The target is an SRPBCC domain-containing protein from an Alphaproteobacteria bacterium. Its binding site combines a helix rich in hydrophobic side chains with neighbouring strands and loops.

Target sequence: MTRPTAIAVQTFKASPQRVYEAILDPDMIARWMFGPLLREETILHIDSDLRVGGEFSYKVRRGDNEIDHVGKFVELDPPKRIVFTWGIVGESADDPSQVVIDITPTPEGCSVRLTHEMDEQWAAYVDMARGSWEKMLGVLATLL

The starting design is a 75-residue minibinder: SEGFEQPGMTEEAKKLLKEVLGIKEELEEKGFDEAARKVRKHLLFMPSMALPEQIEKALKIILEFAKELREEAER

Structure prediction before any mutation:
């Protein structure tokens, strides 16, 4: 049985290396995954241990609620590929999702293909996840 | 509440959230703790990925899931 998978694609006029670095830069993460271009929220921290096996925590407040996005870097292969796990604090019994970001050179810059593989229980949310990643990657493109 | 309300939610989204939380509470009161935990998991997952314009649709999906869990638990 194929796991539920969201796929988002975005082209960039920036080089593969520049896009790779921007995807992982805390100041850029605060602007392309979070912040006022996407929704009303306060960013509490964007913390990463940028190495294979390193953990990250992206914590925001939306109203009275704090949401902490956490994961671990599985692959870091600049400028081509980033693989990380993706989950929310409070999901201690479940396997987190896995996100693969592939960056391929093009004549005018590069193309990003983001693949978000999730547990079977999330099948109903695949189109929603795709749309959200598409919008976030689109914001990233406007910042570069 | 359990802190799932987001800034800028429509009145319809707030009503849907109350319905979902009502089913979760009912499941807890009846001792169906695993079903209630599954509802909570979906509520945590949805706001982490859904953009504001998707919240109402996501809550409709969660509400139907919660109703199915209640039906299964009461069989």
């Amino acid at each position: 049985m194929t796991r539920p998978t969201a796929i988002a694609v975005q082209t960039f006029k920036a080089s593969p290396q520049r896009v790779y670095e921007a995807i992982l830069d805390p100041d850029m993460i605060a602007r392309w995954m979070f912040g006022p271009l996407l929704r009303e929220e306060t960013i509490l921290h964007i913390d990463s241990d940028l190495r294979v096996g390193g953990e990250f925590s992206y914590k925001v407040r939306r109203g009275d609620n704090e949401i902490d996005h956490v994961g671990k870097f599985v692959e870091l292969d600049p400028p081509k590929r980033i693989v990380f796990t993706w989950g929310i604090v409070g999901e201690s019994a479940d396997d987190p999702s896995q996100v693969v970001i592939d960056i391929t050179p093009t004549p005018e810059g590069c193309s990003v293909r983001l693949t978000h593989e999730m547990d079977e229980q999330w099948a109903a949310y695949v189109d929603m996840a795709r749309g959200s990643w598409e919008k976030m990657l689109g914001v990233l493109a406007t910042l570069l | 509440s359990e802190g799932f309300e987001q800034p800028g939610m429509t009145e319809e989204a707030k009503k849907l959230l109350k319905e979902v939380l009502g089913i979760k509470e009912e499941l807890e009161e009846k001792g169906f703790d695993e079903a209630a935990r599954k509802v909570r998991k979906h509520l945590l997952f949805m706001p982490s990925m859904a953009l504001p314009e998707q919240i109402e649709k996501a809550l409709k999906i969660i509400l139907e899931f919660a109703k199915e869990l209640r039906e299964e638990a009461e069989r």

All structures and binding effects here are computed, not observed. Each variant makes substitutions in the binder and is compared with the parent, the best design so far.

## Variant 1

Q: What does G22A do in the first helix?

A: It scores level with the parent and is not kept. Neither glycine nor alanine makes steady contact with the target here.

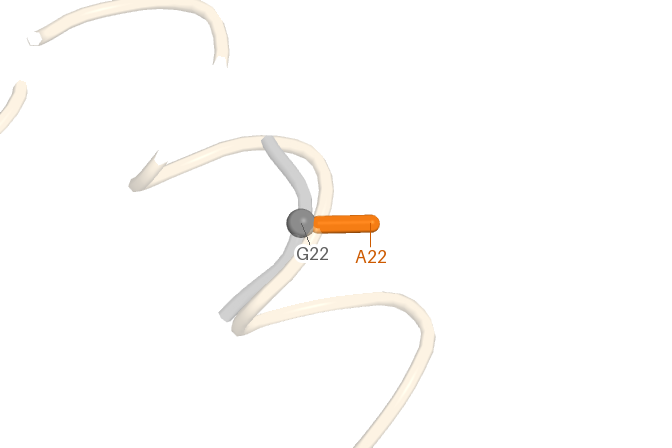
G22A, with no target residue near enough to draw; close-ups show old side chains in gray, new ones in orange and target residues in blue. Dashes in these pictures mark polar contacts in a single prediction; only those that persist from model to model count as bonds in the text.

## Variant 2

Q: How do F45Y, M49N, L51I and Q54N fare together?

A: They are predicted to weaken binding. Tyr45 keeps the aromatic contacts, but polar Asn49 gives up methionine's packing against target Trp86, His116, Ala129 and Trp133. Ile51 loses target Leu38, and the shorter Asn54 loses glutamine's hydrogen bonds. Any of these losses could contribute.

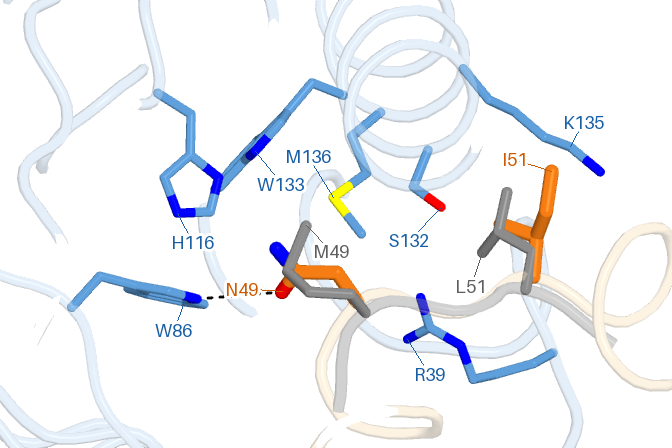
M49N and L51I, with target Trp86, His116, Ser132 and Trp133.

## Variant 3

Q: What follows from Q6A, R37G, M49Y and L51I?

A: The variant scores far below the parent. Tyr49 hydrogen-bonds to target His116 but loses Ala129 and Trp133, while Ala6 lets go of target Arg62. Position 37 has no steady contact either way, though glycine may loosen its helix.

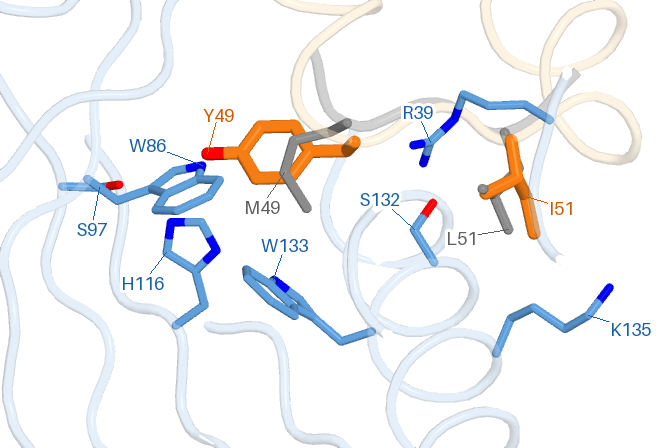
M49Y and L51I, with target Trp86, His116, Ser132 and Trp133.

## Variant 4

Q: What happens with P7L, F45D, L51I and Q54R?

A: The model finds this variant much less likely to bind. Asp45 trades target Tyr125 for Ile88 and a hydrogen bond to Ser92, placing a charge beside hydrophobic groups. Arg54 loses the hydrogen bonds to target Met128 and Ser132, and Leu7 retains only target Glu40.

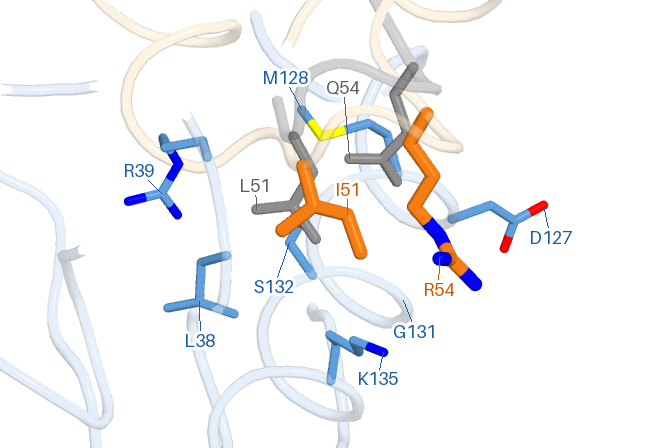
L51I and Q54R, with target Leu38, Met128, Gly131 and Lys135.

## Variant 5

Q: How does the design respond to G3N, E5M, I62V and F65A?

A: The set is predicted to strengthen binding, and this variant becomes the parent. Asn3 hydrogen-bonds to target Asn65, Met5 keeps its backbone bond there, and binder Phe4 adds another. Val62 still touches target Tyr125, while binder position 65 remains without steady contact. A better-anchored N-terminal loop may help, but no substitution is isolated.

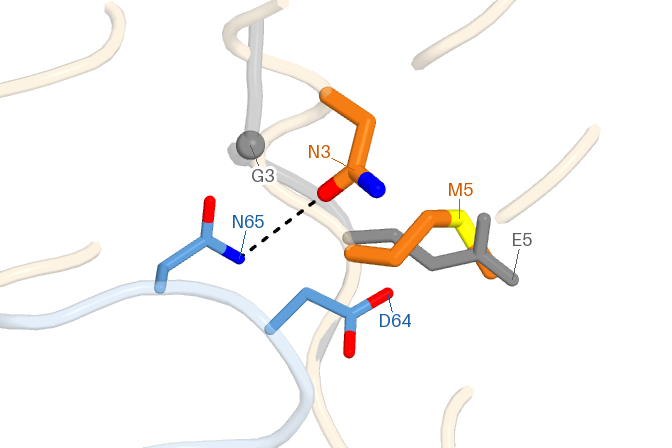
E5M and G3N, with target Asp64 and Asn65.

## Variant 6

Q: What comes of K41R, S48E, P52K and V62Y?

A: They are predicted to destabilize the complex greatly. Arg41 gains a salt bridge to target Glu91, and Glu48 a hydrogen bond to target Trp86. However, Glu48 brings a charge against target Ile88, Lys52 loses proline's contact with target Arg39, and the N-terminal loop's hydrogen bonds rearrange.

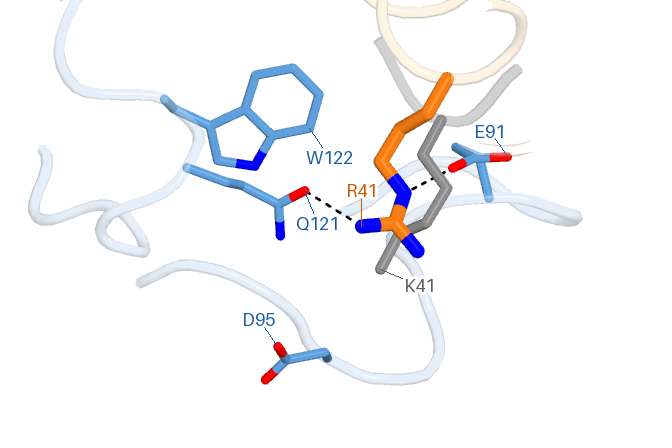
K41R, with target Glu91, Gln121 and Trp122.

## Variant 7

Q: Does Q6L, in the N-terminal loop, make a difference?

A: Predicted binding is essentially unchanged, so the parent stays. Leucine rests against target Arg62, which glutamine only grazes in this parent, but the added contact brings no clear benefit.

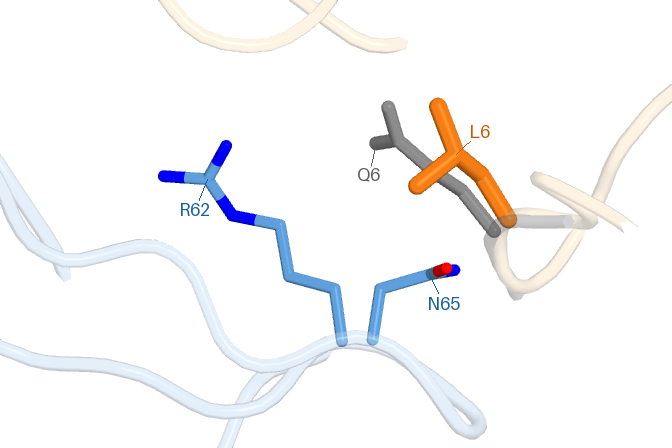
Q6L, with target Arg62 and Asn65.

## Variant 8

Q: What is the effect of M49F in the second helix?

A: The variant scores about the same and is set aside. Phenylalanine exchanges target His116 and Trp133 for Met128, Ala129 and Ser132. This suggests that another large nonpolar side chain can serve here.

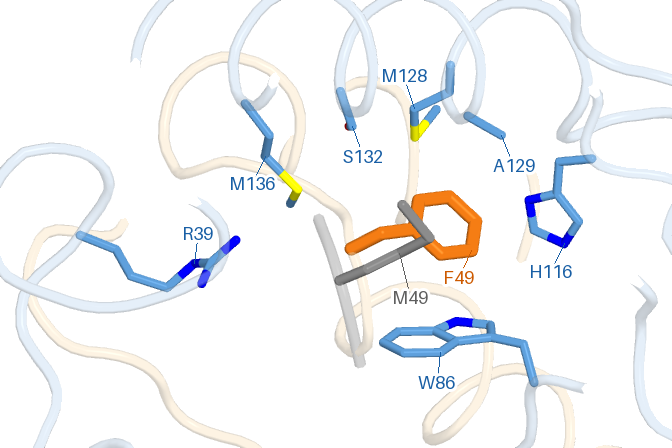
M49F, with target His116, Met128, Ala129 and Ser132.

## Variant 9

Q: Where do P7I, L44N, F45H and L51V leave the design?

A: It scores far below the parent. Ile7 and Asn44 keep their partners, but His45 swaps target Tyr125 for Ser92, and the smaller Val51 loses target Leu38. Binder His42 also stops resting against Tyr125, so thinner coverage of that ring is a plausible cause.

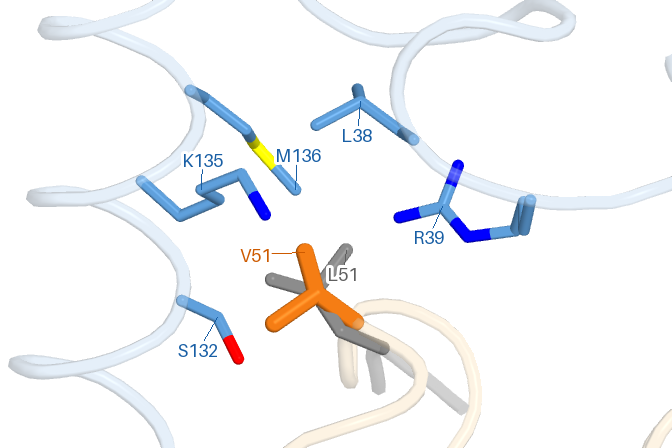
L51V, with target Leu38, Ser132 and Lys135.

## Variant 10

Q: What do R40E, F45I, M46F and E53K do?

A: By the model, the variant is less likely to bind. Ile45 keeps target Trp122 but loses Tyr125, and reversing the charge at binder position 53 removes the salt bridge to target Lys135. Positions 40 and 46 lose only marginal contacts.

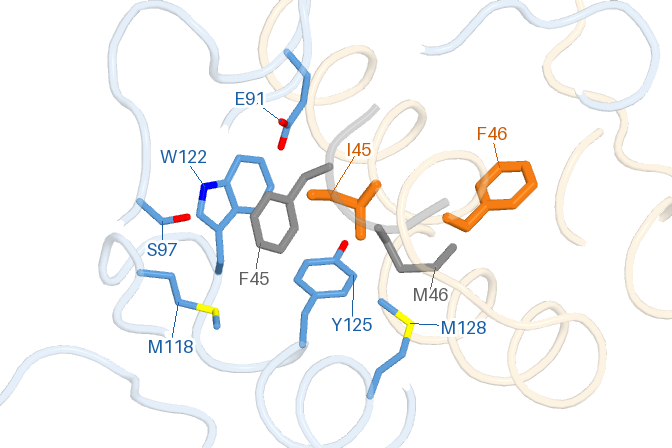
F45I and M46F, with target Glu91, Trp122, Tyr125 and Met128.

## Variant 11

Q: How does L51M fare, between the second and third helices?

A: Predicted stability hardly moves, and leucine stays. Methionine keeps target Leu38, Ser132 and Lys135 and also reaches Arg39 and Met136. A flexible hydrophobic chain seems to fit, though its extra reach earns nothing overall.

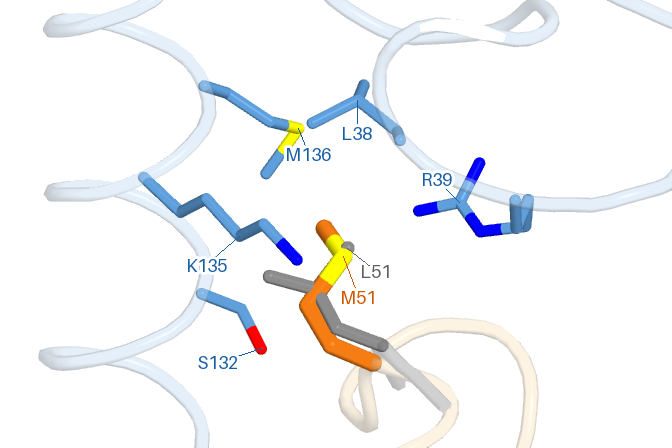
L51M, with target Leu38, Arg39, Ser132, Lys135 and Met136.

## Variant 12

Q: What about F4H, near the N-terminus?

A: It scores on a par with the parent and is not adopted. Both residues bond to target Asn65 through the backbone, which may explain why the ring can change.

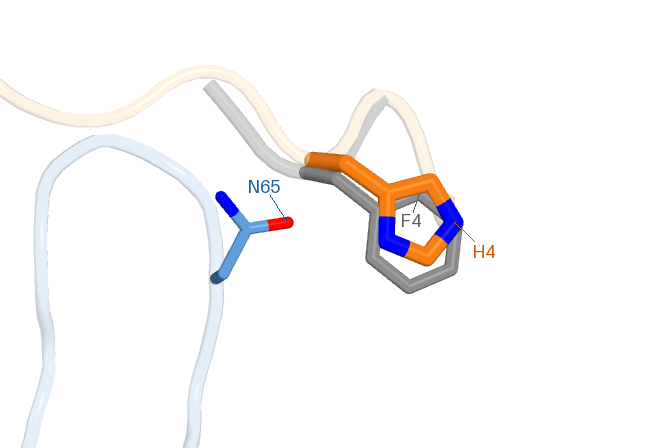
F4H, with target Asn65.

## Variant 13

Q: What does P47V do in the second helix?

A: It is predicted to stabilize the complex and is carried forward. Valine keeps the backbone bond to target Arg62 and adds contact with Ile67, while binder Phe45 reaches target Met128. Proline also touches Ile67 in some variants that bring no gain, so that contact is an incomplete explanation. Removing proline may let the helix settle better.

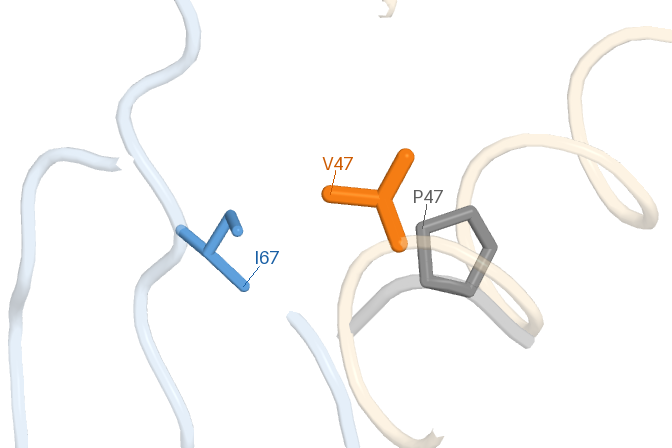
P47V, with target Ile67.

## Variant 14

Q: How do H42E, S48E, E53D and Q54Y compare with the new parent?

A: They are predicted to weaken binding sharply. Asp53 preserves the salt bridge, but Glu42 loses target Trp122, and Tyr54 loses the hydrogen bonds to target Met128 and Ser132. Glu48 again puts a charge beside target Ile88, bonding to Trp86 instead of Arg62.

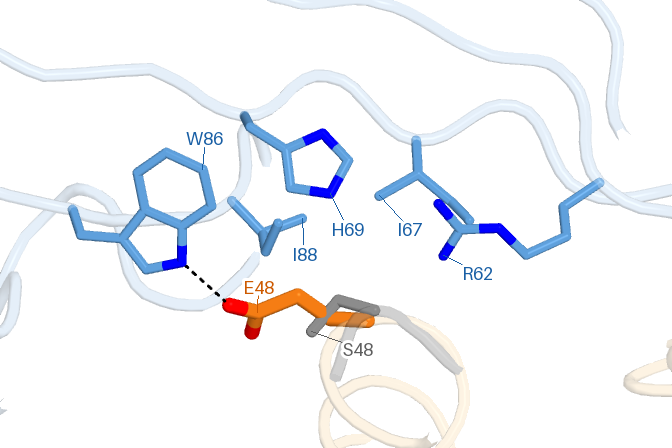
S48E, with target Arg62, Trp86 and Ile88.

## Variant 15

Q: What results from F4I, S48N, A50L and L51Y?

A: The variant is far less likely to bind, by the model. Ile4 loses its backbone bond to target Asn65, and Asn48 its bond to target Arg62. Yet Asn48, Leu50 and Tyr51 all gain partners. Crowding by these larger residues is possible, but the contacts do not explain so large a drop.

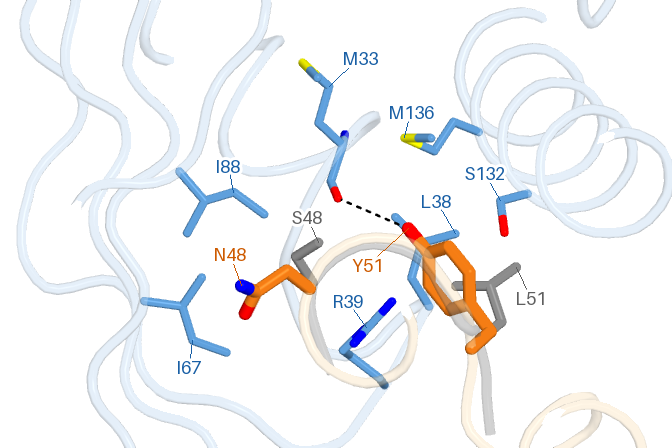
L51Y and S48N, with target Leu38, Arg39, Ile67 and Ile88.

## Variant 16

Q: Does R40K matter in the second helix?

A: The score is practically unchanged, and arginine stays. It only brushes target Glu91, and lysine keeps the charge without steady contact, so little seems to be at stake.

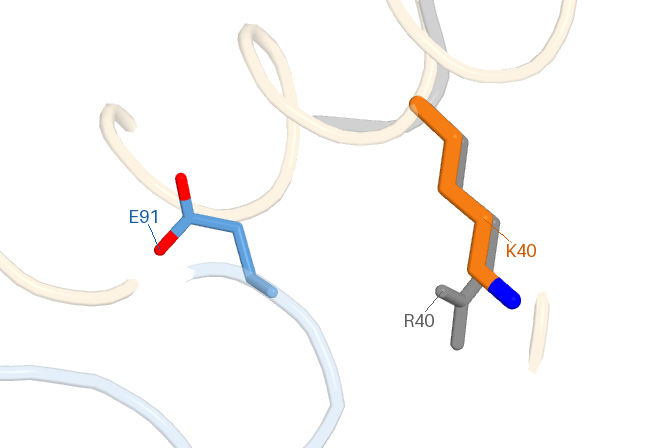
R40K, with target Glu91.

## Variant 17

Q: What happens when N3G, M5E, V47P and V62I restore starting residues?

A: The variant scores far below the parent. Binder positions 4 and 5 lose their backbone bonds to target Asn65, although Gly3 forms one. Pro47 and Ile62 keep the same partners. The reverted positions evidently matter as a group, since retaining F65A alone does not preserve the predicted gains.

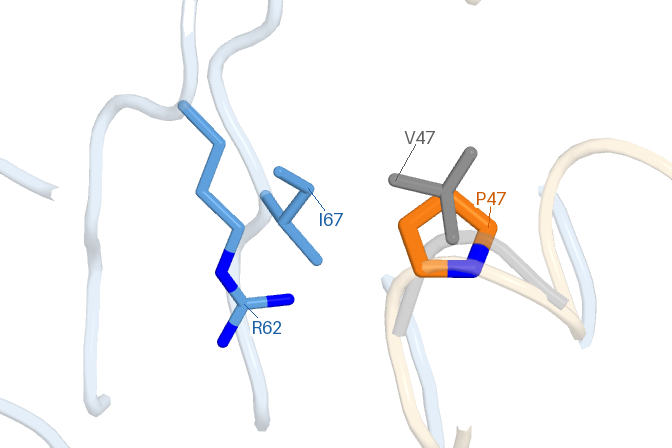
V47P, with target Arg62 and Ile67.

## Variant 18

Q: What is the result of S1E, F4Y, F45L and L51Y?

A: They are predicted to destabilize the complex severely. Glu1 loses a faint contact, and Tyr4 keeps its backbone bond. Leu45 loses target Met128, and although Tyr51 gains a hydrogen bond to target Arg39, binder Met49 loses target His116 and Trp133. The bulky tyrosine may be displacing it.

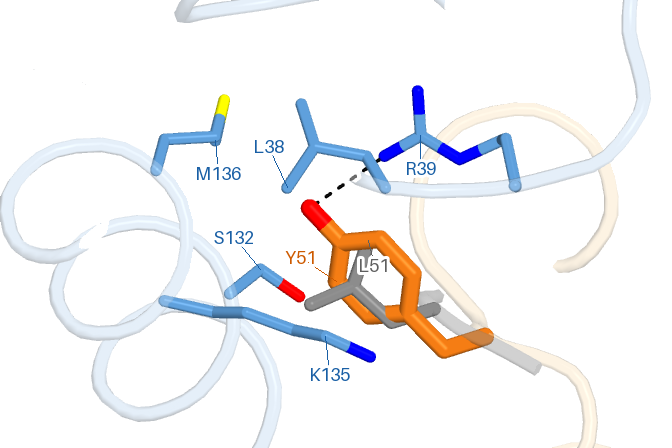
L51Y, with target Leu38, Arg39, Ser132 and Lys135.

## What the target wants

The best design is variant 13, which carries G3N, E5M, P47V, I62V and F65A and scores above the start: SENFMQPGMTEEAKKLLKEVLGIKEELEEKGFDEAARKVRKHLLFMVSMALPEQIEKALKIVLEAAKELREEAER

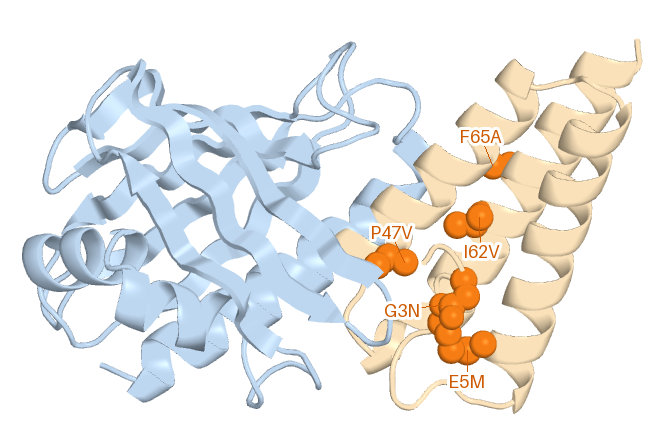
The final complex, with the target in pale blue, the binder in pale orange and side chains that differ from the start as orange spheres.

The predictions favor a hydrophobic centre. Binder Phe45, helped by His42, covers target Trp122 and Tyr125. Position 49 suits methionine or phenylalanine, and position 51 leucine or methionine near target Leu38. Position 47 favors valine over proline, the only gain traced to a single substitution.

Around this centre, the favored design keeps a small Ser48 beside target Ile88, Gln54 hydrogen-bonding to target Met128 and Ser132, and an acidic residue at 53 facing target Lys135. Its N-terminal loop, with Asn3 and Met5, holds target Asp64 and Asn65.

The predictions argue against replacing Phe45 or Gln54, enlarging Ser48, or placing asparagine or tyrosine at 49 and isoleucine, valine or tyrosine at 51. These warnings are tentative, because each comes from variants with several substitutions. Extra contacts alone do not reliably improve predicted binding.